User: What surface does this nanobody cover on its target, an NlpC/P60 family protein from Halanaerobium?

Target: MNPEKYLNKKYKFNGRGKGGYDCLGLVVDFLADNGVILPDTDGRIIESDWMTKDKNRLPNGLSLYCDQVNIKDKQPLDVVVFLIGGIPRHAGVLIDDYKFIHIFDNSTARISKFDKWKKRLHSIWRVR

Starting nanobody: EVQLVESGGGLVQAGGSLRLSCVASGIPVGDEFMAWYRQPPGNERDWVATINDNDIDYADSVKGRFTVSRDNAKNTLYLQMNSLEPEDTATYYCWDIDYDIWGQGTLVTVSS

The predicted pose of the binder on its target:
Amino acid sequence: MNPEKYLNKKYKFNGRGKGGYDCLGLVVDFLADNGVILPDTDGRIIESDWMTKDKNRLPNGLSLYCDQVNIKDKQPLDVVVFLIGGIPRHAGVLIDDYKFIHIFDNSTARISKFDKWKKRLHSIWRVR
Amino acid sequence: EVQLVESGGGLVQAGGSLRLSCVASGIPVGDEFMAWYRQPPGNERDWVATINDNDIDYADSVKGRFTVSRDNAKNTLYLQMNSLEPEDTATYYCWDIDYDIWGQGTLVTVSS
């Protein structure tokens, strides 16, 4: 697993690597670089289900291709979903038992400590 | 009602220092995941720093020059900005990620 390749990559709305990433674009590309395919044919797999009018569009989109994982069974390459303002709209990828890689709006990709984010954890997903 | 109000912006010469404040009301800041962002004239809002509990991260462009701190007694998040450069000219915003609220911003202008 090579998280250093992604550090300081820039944010871009709907970005999939050319000129930057959004949070899901980073997740998809990082997983693919490590041999795990989360389907996202144009970076819209999660965004395309917004017509469901569901605050849960991100975890609902993940449920199409992933199984939900209990926190004690989490492992590297699982997708972690966090609440922002009470809405599950931020995602990252576990790189080990303690850390995950992600990118915030208008920032750069970075590694954060899972335990510091745990109180805002919504769900954890493993690609089938 | 939850509000964030930034202050402390102004005009400063390159090499100078400013301290920005973000005063919160309606929430305690001590446990919140908070951030400083800035919007240079004509550009998008860019990340400056985050604080999550006692873990603080900085953008590479400000690391070593800017320092984040909090004062829980005053319910205030601070951004100490040293060695200011003209490229630091921007409107600075604080963001509470847990409540997903932004302040209205404070303008910093760094002259050469």

Advisor: It covers a positively charged face, where the target's Arg89, Arg110, Lys113, Lys116, Lys119 and Arg120 accompany the hydrophobic Ile84, Phe104 and Trp117. The nanobody's CDR loops reach across it, while its framework meets the target loop around Asn106. Numbering is sequential along each chain and follows no antibody scheme. All structures and binding effects here are computed, and confirming them would take experiments.

User: With the starting design as the incumbent, what do F33Y and N52L do?

Advisor: This variant is predicted to bind worse. In CDR1, Phe33 rests against the target's Phe104, Trp117 and Arg120, and tyrosine loses Phe104. In CDR2, leucine touches the target's Lys116 but cannot replace Asn52's hydrogen bond to that residue's backbone. The binder's Asp55 also loses its salt bridge to Lys113. Either swap could be responsible.

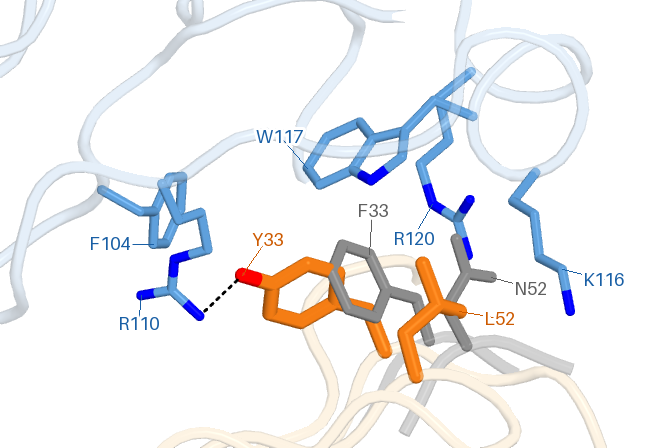
F33Y and N52L, with old side chains gray, new ones orange, and target residues including Phe104, Lys116 and Trp117 blue. These views use one predicted model apiece and draw its polar contacts as dashes; a bond that most other predictions lack is treated as absent in the text.

User: What about D31V in CDR1 with D100I in CDR3?

Advisor: The pair is predicted to bind far worse, and no reliable placement emerges. Asp31 only grazes the target's Lys119, whereas Asp100 lies against Ile84 and pairs with Arg89. Removing that charge pair is a plausible cost, though the swaps are not separated.

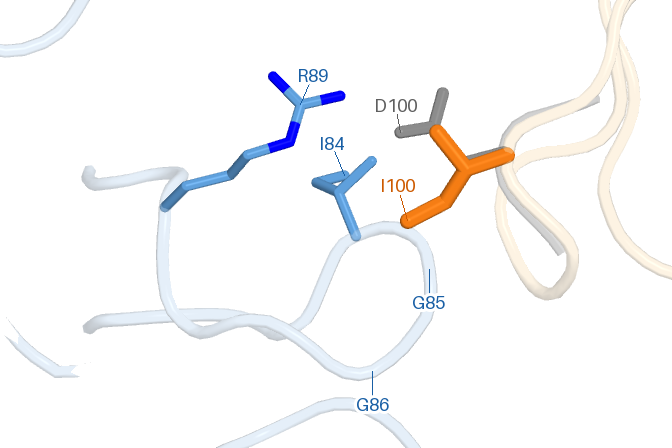
D100I laid onto the incumbent's pose, near target Ile84 and Arg89.

User: And N54K, in CDR2?

Advisor: Predicted binding is worse. Asn54 hydrogen-bonds to the target's Lys116, so a lysine here would probably face repulsion from a like charge. The variant's own contacts are uncertain.

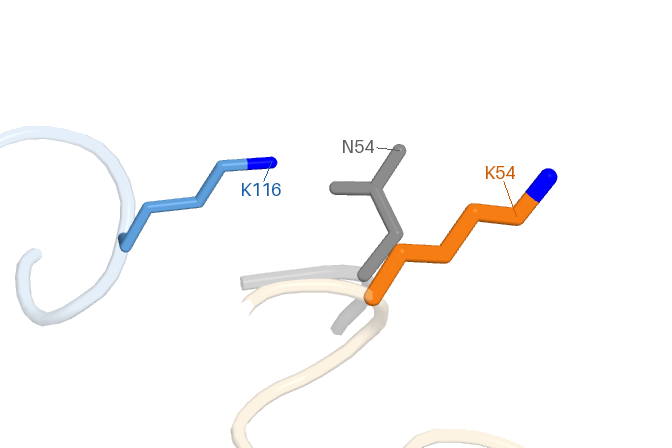
N54K beside target Lys116.

User: How does F33I with N54E fare?

Advisor: It is predicted to bind about as well as the incumbent, which stays. Isoleucine keeps the target's Trp117 and Arg120 but gives up Phe104. Glu54 has a suitable charge for the target's Lys116, yet makes only faint contact in place of the hydrogen bond.

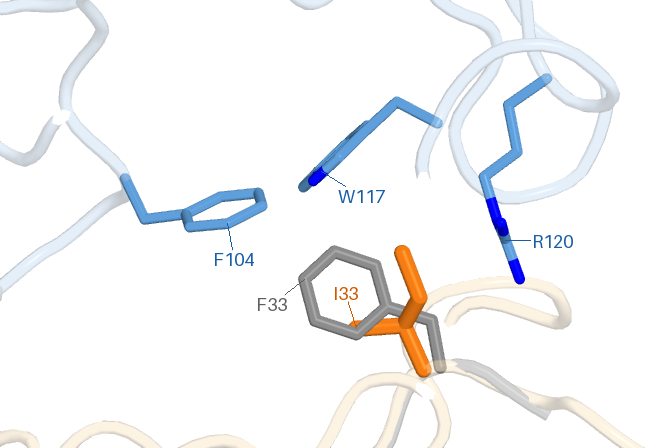
F33I among target Phe104, Trp117 and Arg120.

User: What happens with D98E in CDR3?

Advisor: That variant is predicted to bind far worse. Asp98 makes a backbone-to-backbone hydrogen bond with the target's Gly85 and a salt bridge with Arg120. Glutamate keeps the charge but is one carbon longer, which may prevent both from forming together. There is no dependable pose to check this against.

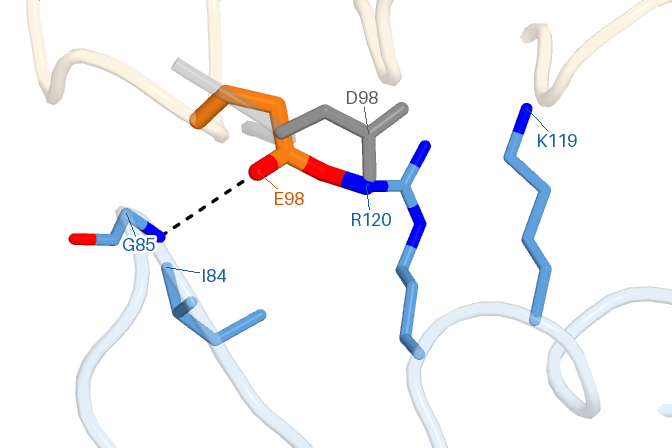
D98E near target Gly85, Lys119 and Arg120.

User: Suppose F33S and D100S go in together?

Advisor: Far worse binding is predicted, with the complex left unsettled. Small, polar serines can supply neither Phe33's broad contact with the target's aromatic rings nor Asp100's charge opposite Arg89. Both losses may contribute.

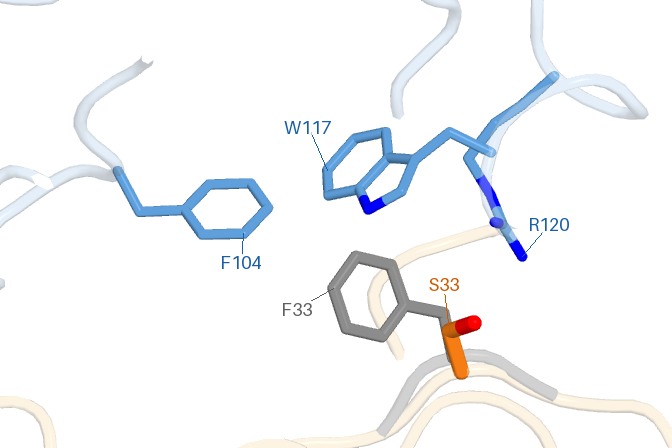
F33S laid onto the incumbent's pose, with target Phe104, Trp117 and Arg120.

User: And D100N alone?

Advisor: It is predicted to bind worse. Asparagine is similar in size but neutral, and holds neither Arg89 nor Ile84 on the target, suggesting that the charge secures this position. Elsewhere, the binder's Asp53 and Asp55 lose salt bridges and Arg45 loses a hydrogen bond. New contacts from its Phe33, Asp55 and Asp57 apparently do not compensate.

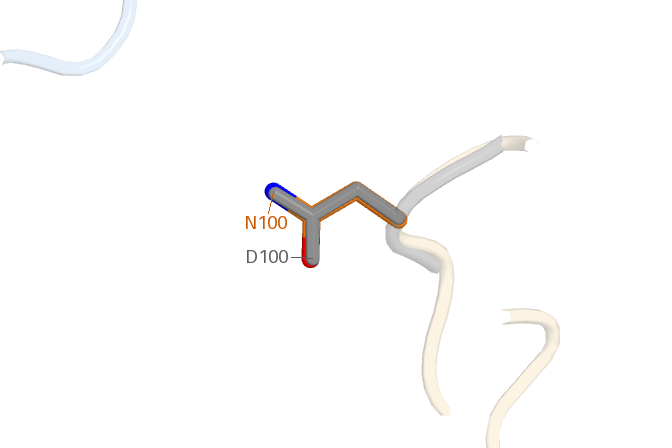
D100N with the old binder laid onto the new pose and no target residue near enough to draw.

User: What do D31N and F33L do to CDR1?

Advisor: Predicted binding is essentially unchanged, so neither is kept. Asn31 turns a glancing contact with the target's Lys119 into a backbone hydrogen bond, while Leu33 retains Trp117 and Arg120 without Phe104. As with isoleucine, an aliphatic side chain seems tolerable at 33, at least in this pairing.

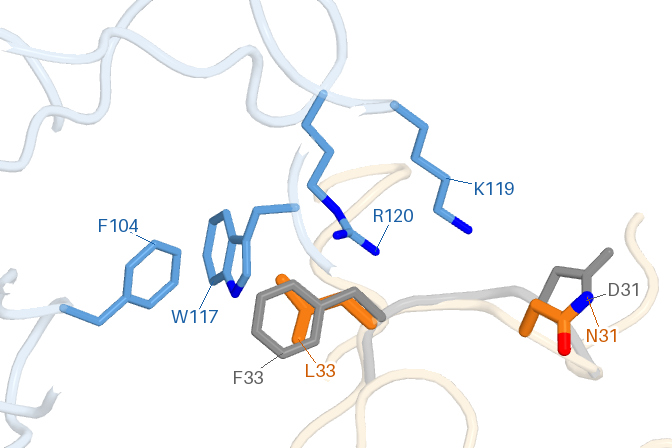
F33L and D31N with target Phe104, Trp117, Lys119 and Arg120.

User: How about F33Y with D98Q?

Advisor: This variant is predicted to bind far worse and cannot be placed with confidence. Glutamine lacks the charge for Asp98's bridge to the target's Arg120, and shares glutamate's extra length. Tyrosine's added hydroxyl beside the target's aromatic patch may also matter.

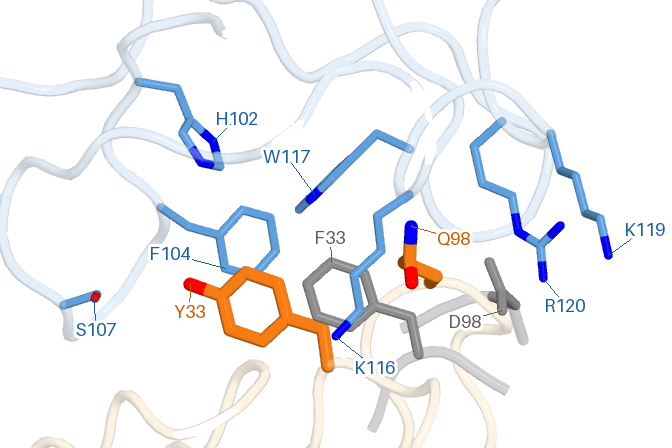
D98Q and F33Y with target residues including Phe104, Trp117 and Arg120.

User: What does N54S do?

Advisor: It leaves predicted binding about level, and the incumbent stands. Serine scarcely reaches the target's Lys116, which suggests that Asn54's neutral hydrogen bond is worth little.

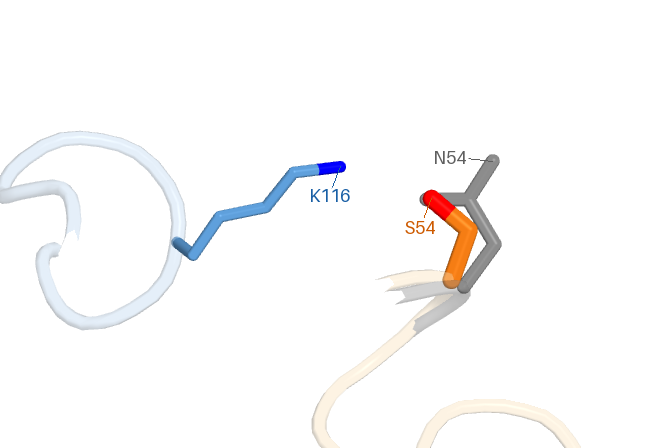
N54S beside target Lys116.

User: And T50G, in CDR2?

Advisor: The glycine variant is predicted to bind far worse, with no trustworthy pose. Thr50 only brushes the target's Arg110, so the contacts do not explain this. Glycine might loosen the backbone supporting CDR2.

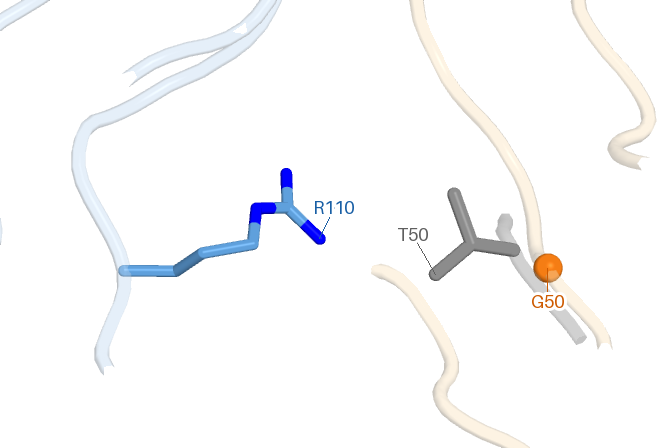
T50G near target Arg110.

User: What comes of N52R with D55N?

Advisor: Together they are predicted to bind worse. Position 52 leaves the backbone of the target's Lys116, with arginine instead touching Phe104 and forming a hydrogen bond and salt bridge with Asp105. Position 55 trades its Lys113 salt bridge for packing and a hydrogen bond with Arg110. The nanobody shifts, gaining some contacts but losing the hydrogen bonds from framework Tyr37 and Arg45 to the target's Asp105 and Asn106. The new salt bridge may not repay that rearrangement.

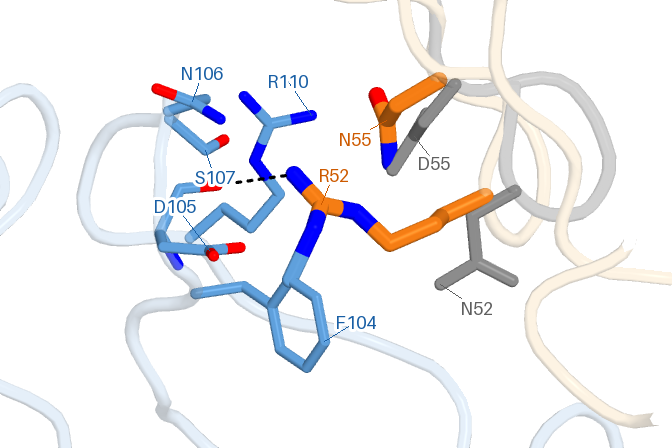
N52R and D55N near target Phe104, Asp105 and Arg110, with the old binder laid onto the new pose.

User: What about N54D?

Advisor: This variant is predicted to bind better and becomes the incumbent. The hydrogen bond to the target's Lys116 becomes a salt bridge, with almost no change in side-chain shape. Since lysine fares worse, serine changes little, and glutamate alongside F33I brings no gain, both negative charge and short reach appear to count.

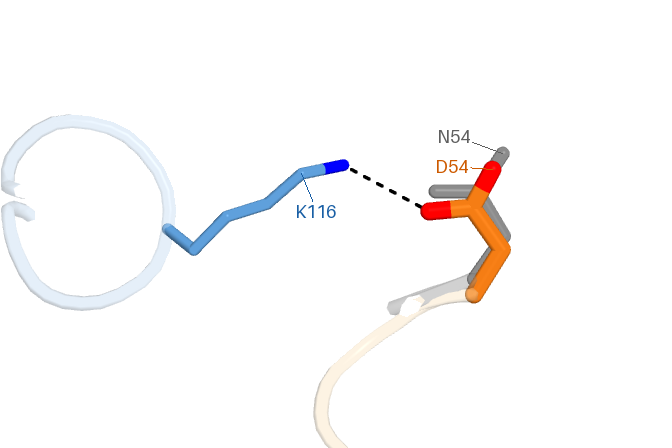
N54D beside target Lys116.

User: On top of that, what do E32D in CDR1 and I97A in CDR3 do?

Advisor: The variant is predicted to bind better, and both swaps join Asp54 in the incumbent. Glu32 hardly meets the target's Lys119, whereas the shorter Asp32 forms a salt bridge with it. Ala97 gives up isoleucine's packing against the target's Ile84 and Phe104 but keeps the backbone bond to Gly85. The binder's Trp47 and Thr50 now settle against Phe104, and Asp53 against Lys116, although Asp31 loses a backbone bond to Lys119 and Phe33 leaves Arg120. Neither swap can be credited alone.

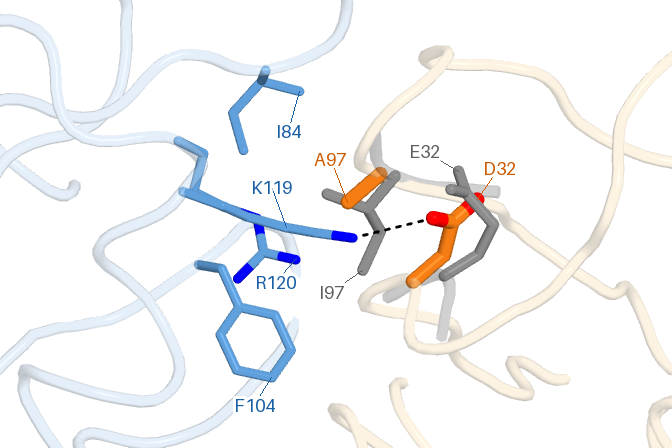
I97A and E32D with target Ile84, Phe104, Lys119 and Arg120.

User: How does V29I with N52L compare?

Advisor: It is predicted to bind far worse than the new incumbent. Position 29, in CDR1, makes no lasting target contact either way. Asn52 here hydrogen-bonds to the target's Arg120 and the Lys116 backbone, and leucine substitutes nonpolar contact with Lys116 and Trp117. The binder's Asp32 and Asp55 also lose their salt bridges.

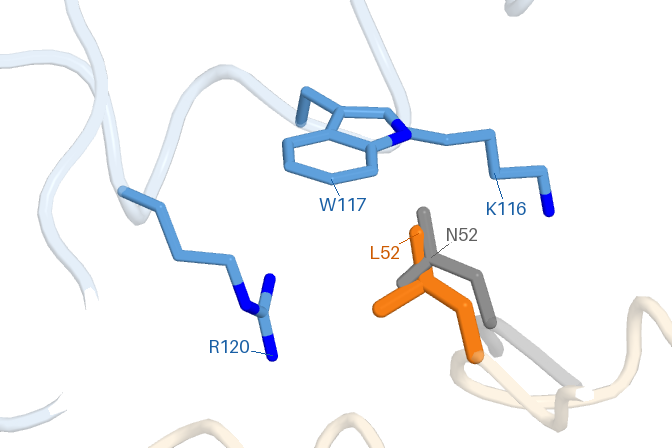
N52L among target Lys116, Trp117 and Arg120.

User: What happens with D31R and T50K?

Advisor: This pairing is predicted to bind far worse. In the incumbent, Asp31 forms a salt bridge with the target's Lys119, and Thr50 sits against the target's Phe104. The swaps bring two long, positive side chains to an already positive surface, so repulsion and crowding are both plausible. The variant's placement is too uncertain to confirm either, and neither swap can be singled out.

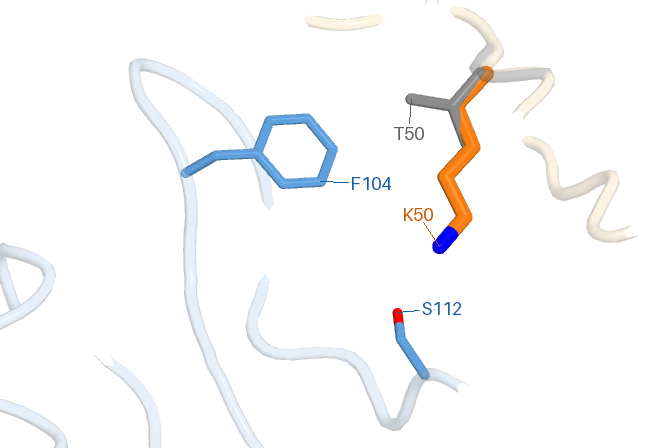
T50K laid onto the incumbent's pose, near target Phe104 and Ser112.

User: And N52L by itself?

Advisor: Worse binding is predicted. Leucine again exchanges hydrogen bonds for packing, and the binder's Asp98 loses a bridge to Lys119, though Asp31 gains a backbone bond to Arg120. This site seems to need asparagine's polar amide. The milder loss suggests that V29I adds an indirect cost when the two are combined.

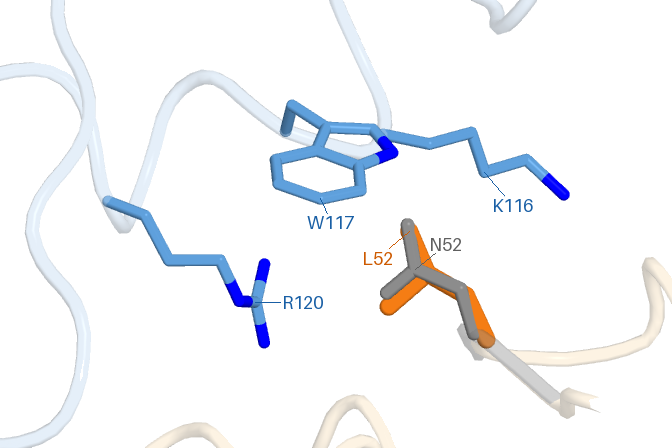
N52L alone, with target Lys116, Trp117 and Arg120.

User: Which design comes out best overall?

Advisor: The incumbent carrying E32D, N54D and I97A is predicted to bind far better than the start, with a confidently modelled interface.

Its sequence is: EVQLVESGGGLVQAGGSLRLSCVASGIPVGDDFMAWYRQPPGNERDWVATINDDDIDYADSVKGRFTVSRDNAKNTLYLQMNSLEPEDTATYYCWDADYDIWGQGTLVTVSS

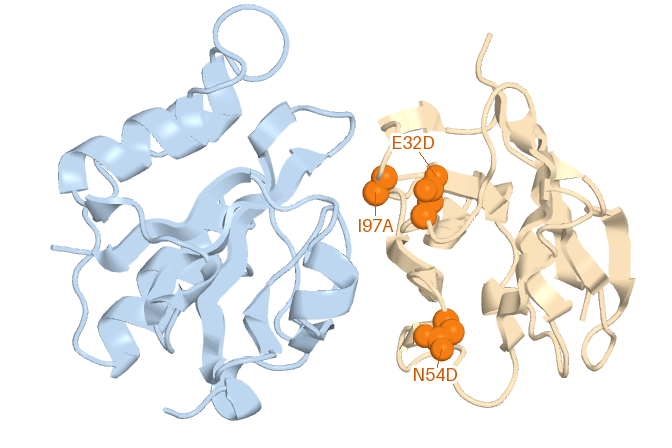
The final complex, with the target pale blue, the binder pale orange, and the side chains changed by E32D, N54D and I97A as orange spheres.

User: So what does this target want from a binder?

Advisor: The predictions favor short acidic side chains facing its lysines and arginines. The binder's Asp31 and Asp32 meet Lys119, Asp53 and Asp54 meet Lys116, Asp55 meets Lys113, and Asp57 meets Arg110. In CDR3, Asp98 bridges Lys119 and Arg120, and Asp100 pairs with Arg89. Single swaps support aspartate most directly at 54, 98 and 100.

They also favor covering the target's Phe104 with the binder's Tyr37, Trp47, Thr50 and Phe33, where another bulky hydrophobic residue at 33 seems tolerable. Hydrogen bonds complete the fit, from Asn52 to Lys116 and Arg120, from the framework to Asp105 and Asn106, and from the backbone of 97 and 98 to Gly85, for which alanine suffices at 97.

The changes they disfavor are lysine at 54, lengthening Asp98, neutralizing Asp100, glycine at 50, and leucine in place of Asn52.